Side-chain replacements in a nanobody directed at an Actinomycetes nucleotidyltransferase family protein

The site on this target, a nucleotidyltransferase family protein from Actinomycetes, posed a mixed chemical problem. Tryptophans, prolines and aliphatic side chains lay among acidic residues, so a binder had to cover nonpolar surface while accommodating charged groups. All structures and outcomes were computed rather than measured, with changes in predicted binding reflecting how a structure prediction model rated each mutant's interface.

Target sequence: MPTGVVLAAGRGTRMGGPKAELVVDGERLMDRAVRLLAAAGCEPVCVIGRPEFSYPEVLVWWPDDLEAGLRTTLETALTLAVPAVTTTDDDPVAVMLVDQPGLTADGTRSVVAAWRPGRIAIGVIGGQRVHPVVMAARLWREAIAMAGPDEGARRFLATHPELVDEVEVPGDPADLDTPEDVARWSADRAQPPGPTQQV

Starting nanobody (VHH): EVQLVESGGGLVQAGGFLRLSCELRGSTLSRYLIAWFRQAPGKEREFVAGMLSKTYYSEFVKGRFTISRDNAKSTVYLQMSSLKPEDTAIYFCARVLTFNPGTGLAKHAYWGRGTQVTVSS

Here is the predicted structure of the unmutated complex.
């Protein structure tokens, strides 16, 4: 069973506060990410978050340096949280951010189920890569080693295209970074859904 | 509805041993960080030992204390040996929700009421 990781420590400066606690469609973005990974069969699910966060069913780990960026958050996951719950570096780890509210449980499950040893599974919606990203803990550590401060696996995936299995999934790939993004998301949901929107 | 009930505290002479128990009600043991903390008078609550898939110990208790579990009884144990007067504290069991593994600090947790351990010289 893959370990699930939710990266939720971001400050959300342009949003005016942590995105993880933002309520969209009646659910905190962090809670949604946990639910999607759990429904996909990830066990356990770990949250790398901020000290003020809590979730009754999931341990929240927080890094010492909350301002250091995405690489530090991912590094905390892979050096502290994941080793606490796994027995081998070949075990798959599914990583999800909190800022894509249009991901679905069926899509997330499809990506996790597509993972094969030595390979990388990633979701796509209309040609756009989305979370989760699934690969062995060993590969995650290689990805961190080449990442810039605000990066996760992006450079690693670009250097290893032969390992990447893209999985077409339903949903809306939109990211929420600003209050305007949230307003647009809410307005789109108030109208009849299109092919890329979820009910 | 999550409740943690500690037992097994008491008075013991230095060099002695005790076994603390923590029964979890309304929760399973698996997938959760179950940990023991302690608080001496006038001091902050400090991490003692924790269990997830692996066990973790503070430097002050390594080699002397052992954490274990019985999933069928939903119970976590702290076996304390070679007890010292400085181990005197109220010992709390917790199901930890928010944890810093570098410092051992728990920000959010379900806490038990605690059990007193007193080690006389």
């Amino acid at each position: 069973m893959p370990t699930g990781v939710v990266l939720a420590a971001g400050r959300g400066t342009r949003m005016g506060g942590p995105k993880a606690e933002l309520v969209v469609d009646g659910e905190r973005l962090m809670d949604r990410a946990v639910r999607l990974l759990a429904a996909a069969g990830c066990e356990p699910v770990c949250v790398i978050g901020r000290p003020e966060f809590s979730y009754p069913e999931v341990l929240v780990w927080w890094p010492d340096d909350l301002e250091a960026g995405l690489r530090t958050t991912l590094e905390t996951a892979l050096t502290l949280a994941v080793p606490a719950v796994t027995t081998t570096d070949d075990d798959p780890v599914a990583v999800m951010l909190v800022d894509q509210p249009g991901l679905t449980a069926d899509g997330t499950r499809s990506v996790v189920a597509a993972w094969r040893p030595g390979r990388i599974a990633i979701g796509v919606i209309g040609g756009q890569r989305v979370h989760p990203v699934v690969m062995a803990a060993r590969l995650w550590r290689e990805a961190i080693a080449m990442a810039g401060p605000d990066e996760g696996a992006r450079r690693f995936l670009a250097t290893h295209p032969e390992l990447v299995d893209e999985v077409e999934v339903p949903g809306d790939p939109a990211d929420l970074d600003t209050p305007e993004d949230v307003a647009r998301w809410s307005a789109d949901r108030a109208q009849p859904p299109g092919p890329t929107q979820q009910v | 509805e999550v409740q943690l009930v500690e037992s097994g505290g008491g008075l013991v002479q230095a060099g002695g041993f005790l076994r603390l128990s923590c029964e979890l009600r309304g929760s399973t043991l698996s997938r959760y960080l179950i940990a023991w903390f302690r608080q001496a008078p006038g001091k902050e609550r400090e991490f003692v030992a924790g269990m997830l898939s692996k066990t973790y110990y503070s430097e002050f208790v390594k080699g002397r204390f052992t954490i274990s579990r019985d999933n069928a009884k939903s119970t976590v144990y702290l076996q304390m040996s070679s007890l010292k007067p400085e181990d005197t504290a109220i010992y709390f069991c917790a199901r930890v929700l928010t944890f810093n593994p570098g410092t051992g600090l728990a920000k959010h947790a379900y806490w038990g009421r605690g059990t007193q351990v007193t080690v006389s010289s």

Residues were numbered sequentially along each chain, without an antibody numbering scheme. Each mutant was made from the best design so far, called the parent, by replacement in the nanobody's binding loops (CDR1 to CDR3).

(1) Replacement of F to W at position 99, in CDR3, was favored by the calculation. The starting design could not be placed reliably on the target, whereas in the mutant W99 lay against target W61 and formed main-chain hydrogen bonds with target V60 and W62. The larger ring probably helped seat the loop along this strand, allowing the backbones to pair. This mutant became the parent.

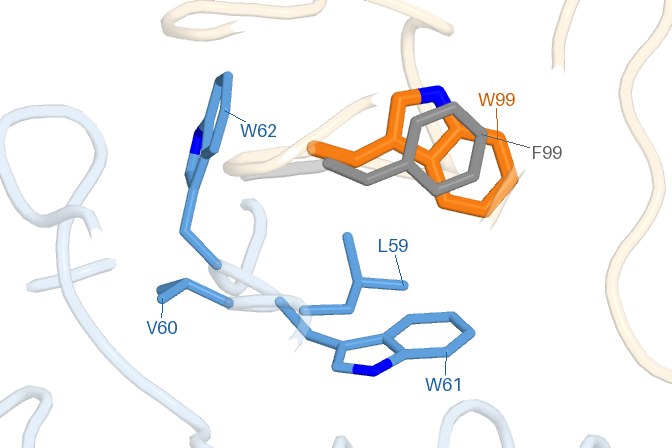
F to W at position 99 beside target L59 to W62, with the old side chain gray, the new one orange and target residues blue. The close-ups each come from a single predicted structure, whose polar contacts are dashed; a bond that most other predictions lack is treated as absent in the text.

(2) T to P at position 98, in CDR3, was strongly disfavored. T98 had contacted target P51, V60 and W62 and hydrogen-bonded to the backbone of target F53, but the mutant had no dependable binding geometry. Proline lacks both a hydroxyl and an amide hydrogen, and its ring may also have distorted the paired segment.

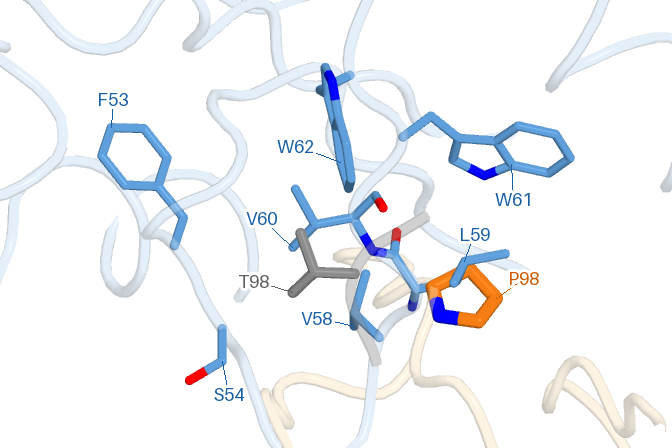
T to P at position 98, superimposed on the parent's pose near target F53, V60 and W62.

(3) The mutant carrying G to Y at position 102, in CDR3, was strongly disfavored. G102 had only grazed target D64, and with tyrosine the model no longer settled on a pose. The loop may have needed a small or flexible residue here.

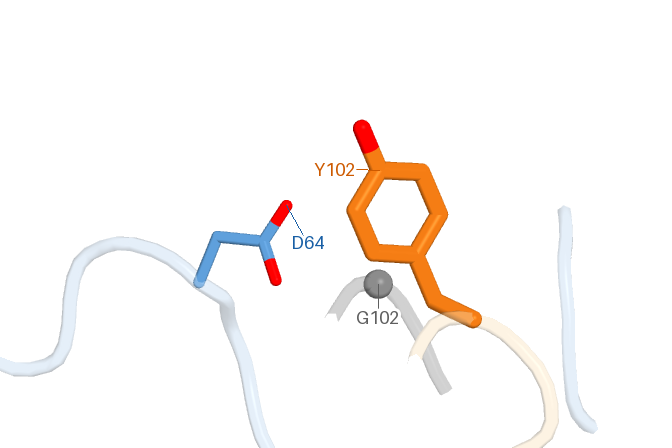
G to Y at position 102, with target D64.

(4) For N to Y at position 100, in CDR3, the calculation was strongly unfavorable. N100 had rested on target W62 and hydrogen-bonded to target D64; the mutant could not be placed with confidence. A long aromatic side chain presumably could not reproduce the geometry of the compact amide.

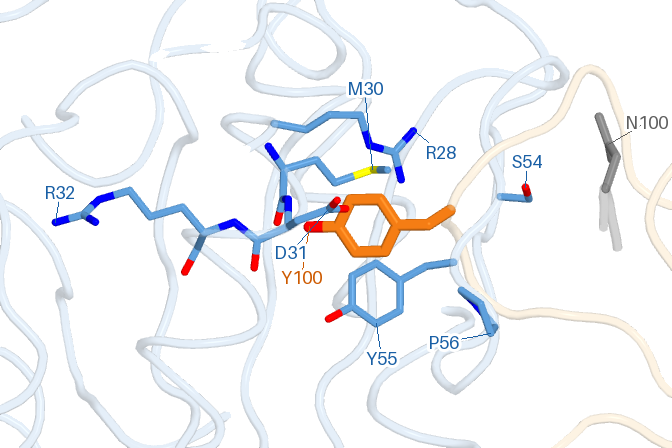
N to Y at position 100, superimposed on the parent's pose, with target R28, M30 to R32 and S54 to P56.

(5) L to Q at position 105, in CDR3, was favored and was carried forward. Both side chains lay against target W62, so the contacts did not explain the gain. Glutamine may have better suited a partly exposed position, covering the ring while offering an amide to water.

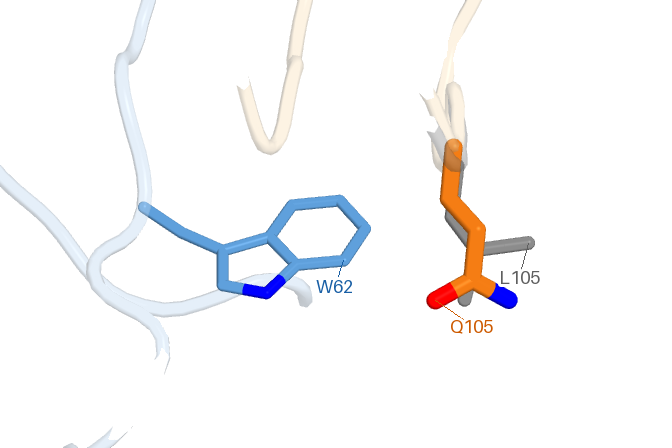
L to Q at position 105, with target W62.

(6) Together, R to Y at position 31 (CDR1) and Y to F at position 56 (CDR2) were favored by the calculation. A salt bridge from R31 to target E43 gave way to packing of Y31 against target E43 and P44. F56 settled onto target A84, whereas Y56 had only skimmed target W61 and A84. Binder K54 also gained contact with target P83, and binder S53 lost a hydrogen bond to the target A84 backbone. Better nonpolar packing was a plausible cause, although this mutant could not separate the replacements. Both were retained.

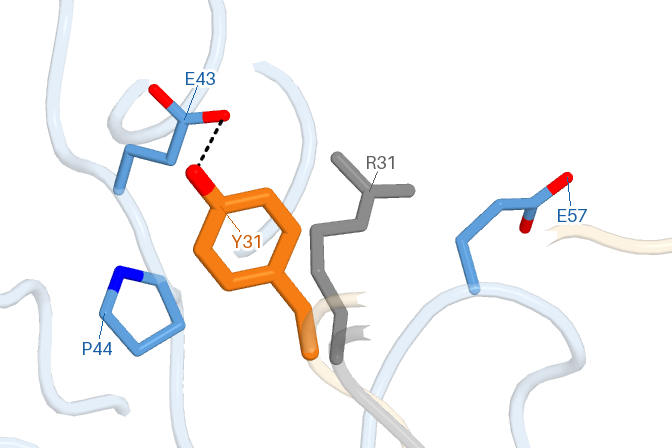
R to Y at position 31, with target E43, P44 and E57.

(7) The CDR3 pair Q to V at position 105 and H to D at position 108 was disfavored. V105 kept the contact with target W62. H108 had lain against target E52 and S54 and hydrogen-bonded to the backbone of target P51 and E52, whereas D108 bonded only to target S54. Binder L52 and V96 gained contacts with target A84 and L59, respectively, while binder L97 lost target S54. Aspartate cannot donate hydrogen bonds to backbone carbonyls through its carboxylate, which may have mattered, but neither replacement was tested alone.

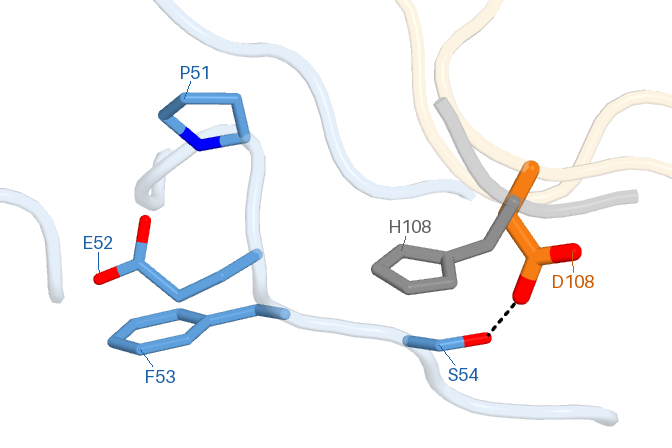
H to D at position 108, with target P51 to S54.

(8) With S to R at position 53, in CDR2, the mutant was favored and became the parent. S53 had contacted only target V85. R53 extended along target V85, T86 and T87 and made a main-chain hydrogen bond with target A84. No salt bridge appeared, suggesting that reach mattered more than charge.

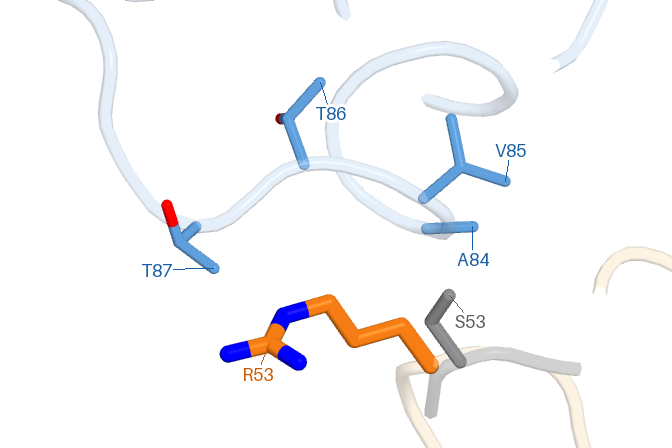
S to R at position 53, with target A84 to T87.

(9) G to D at position 102, in CDR3, left the result essentially unchanged, and the parent was kept. Where glycine had made glancing contact, D102 pressed against target D64 and hydrogen-bonded to its backbone. Repulsion between the neighboring carboxylates may have offset these gains.

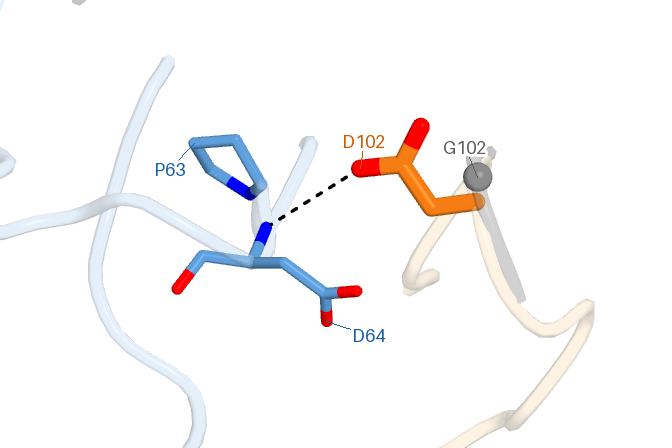
G to D at position 102, with target P63 and D64.

(10) Replacement of F to L at position 56, in CDR2, was strongly disfavored by the calculation. Leucine scarcely reached target A84, and binder R53 lost its main-chain bond to that residue along with its contacts to target T86 and T87. New interactions of binder L52 with target L59 and binder K54 with the target T86 backbone did not compensate. The phenyl ring appeared to support the placement of the surrounding loop.

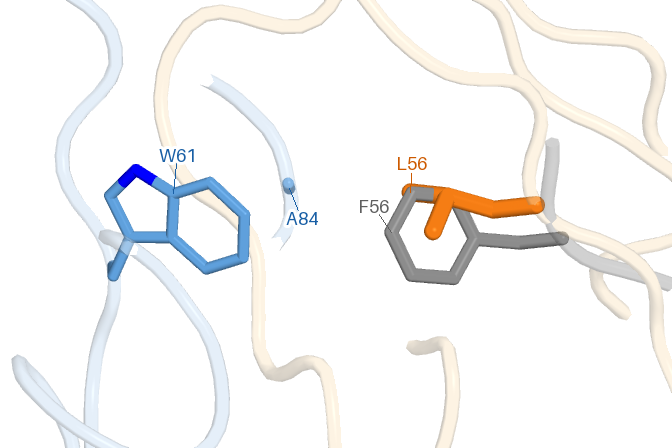
F to L at position 56, with target W61 and A84.

(11) S to A at position 58, in CDR2, was about neutral and was not retained. Neither residue made persistent contact with the target, consistent with a dispensable hydroxyl.

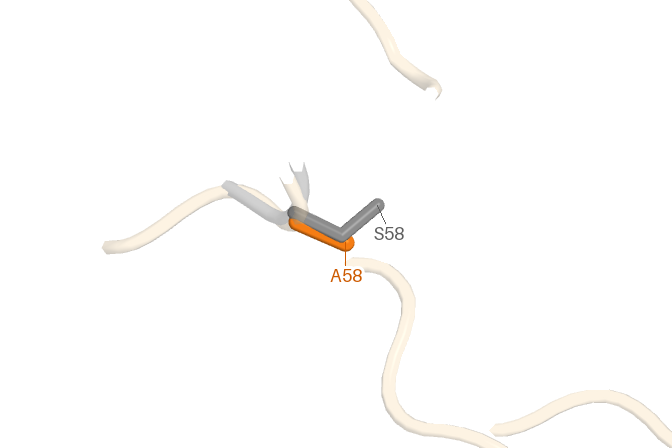
S to A at position 58, with no target residue near enough to be drawn.

(12) K to A at position 54, in CDR2, made little difference, and lysine was kept. Both residues contacted target A84 and shared a main-chain hydrogen bond with it. The long, charged portion of lysine therefore seemed to contribute little.

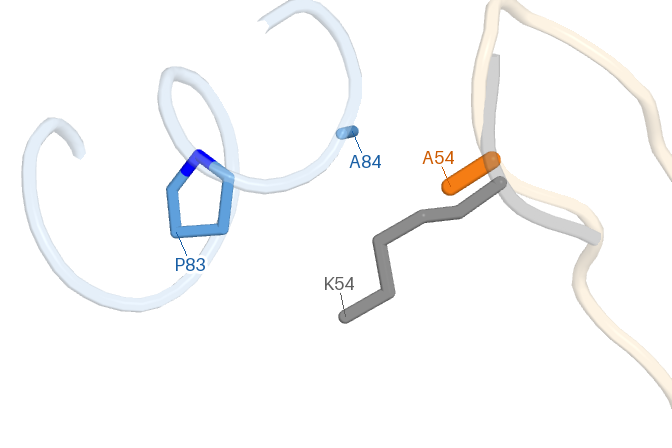
K to A at position 54, with target P83 and A84.

(13) G to Y at position 102, repeated in the current parent, was strongly disfavored. This time a pose was obtained, with tyrosine lying against target D64 and L80. However, binder N100 lost its hydrogen bond to target D64, and binder H108 lost its bond to the target P51 backbone. The ring apparently gained contact at the expense of polar interactions elsewhere in CDR3.

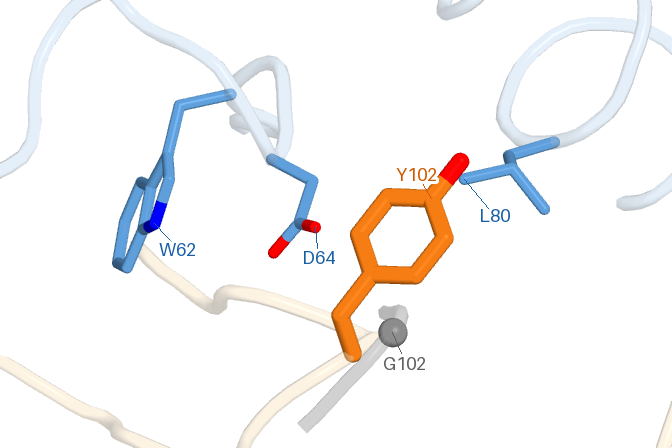
G to Y at position 102, with target W62, D64 and L80.

(14) The mutant with G to K at position 102 was disfavored. Lysine turned the marginal contact with target D64 into packing and a salt bridge, so the contacts alone did not account for the decline. Across aspartate, lysine and tyrosine, the outcome seemed to follow side-chain size more closely than charge complementarity.

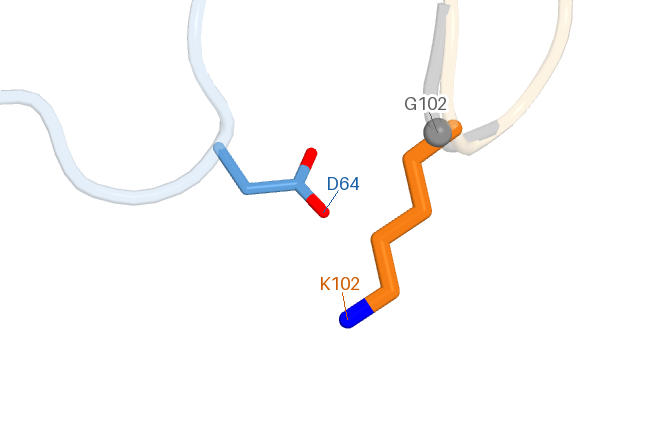
G to K at position 102, with target D64.

(15) T to P at position 103, in CDR3, was heavily disfavored. Both residues merely brushed target D64, and binder T98 and W99 even gained contacts with target W62 and L59, respectively. These changes left the loss unexplained, although proline may have restricted the loop backbone unfavorably.

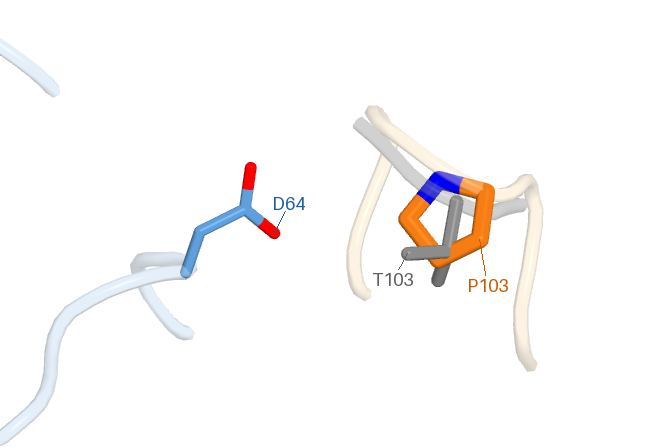
T to P at position 103, with target D64.

(16) F to Y at position 56, which restored the original CDR2 residue, was disfavored by the calculation. Packing against target A84 loosened to slight contact with target W61 and A84, and binder R53 lost target T87. The hydroxyl was probably ill suited to this nonpolar patch. This isolated a predicted benefit of F56 in the current parent, while the contribution of binder Y31 remained unresolved.

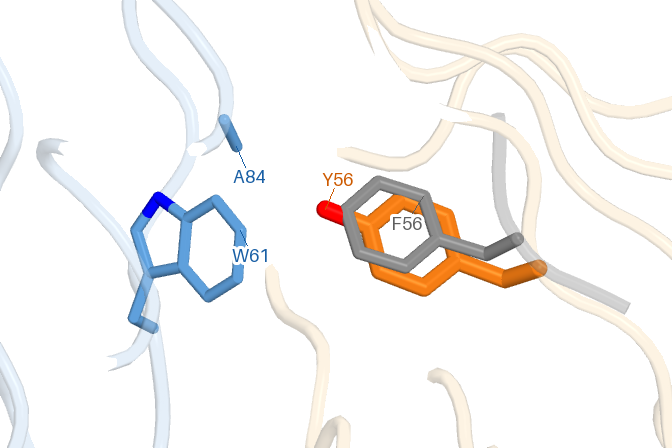
F to Y at position 56, with target W61 and A84.

(17) T to S at position 98, in CDR3, was strongly disfavored. T98 had fitted against target P51 and V60 and hydrogen-bonded to the target F53 backbone; serine instead bonded to target W62 and the target P51 backbone. Binder L97 lost contact with target P56, and binder H108 lost its bond to target P51. Taken with the proline mutant, this suggested that threonine's methyl and hydroxyl worked together, one filling space and orienting the other.

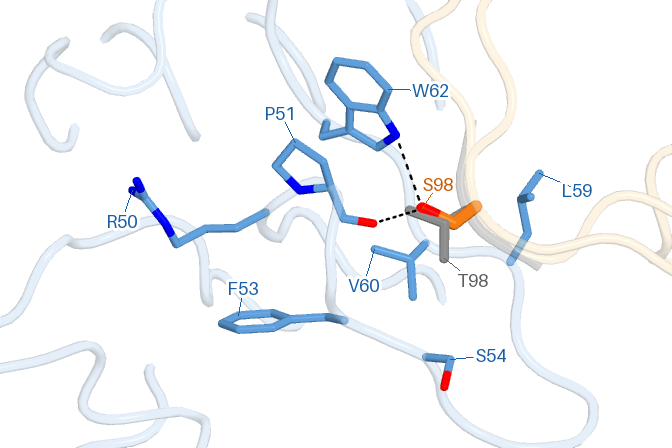
T to S at position 98, with target residues including P51, F53, V60 and W62.

The best design overall was mutant 8, which carried Y31, R53, F56, W99 and Q105. It was strongly favored over the starting nanobody, and its interface was predicted with confidence.

Final sequence: EVQLVESGGGLVQAGGFLRLSCELRGSTLSYYLIAWFRQAPGKEREFVAGMLRKTFYSEFVKGRFTISRDNAKSTVYLQMSSLKPEDTAIYFCARVLTWNPGTGQAKHAYWGRGTQVTVSS

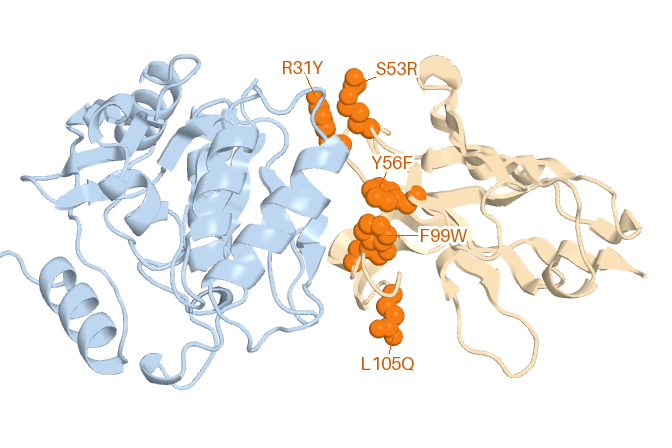
The final complex, with the target pale blue, the binder pale orange and side chains that differ from the start as orange spheres.

The predictions favored a binder whose CDR3 paired with the target strand at V60 and W62, using the backbones of binder L97 and W99. Within that loop, they preferred a large aromatic ring at 99, threonine at 98, asparagine over tyrosine at 100 and glutamine over leucine at 105, while H108 supplied hydrogen bonds to the target backbone. In CDR2, they favored arginine's reach at 53 and an unsubstituted phenyl ring at 56 against the target stretch from A84 to T87. Binder Y31 covered target E43 and P44, though its separate value was unknown, and positions 54 and 58 tolerated alanine. The calculation disfavored proline at 98 or 103, serine at 98, leucine or tyrosine at 56, the combination of V105 and D108, and large side chains at 102, even when they added packing or a salt bridge.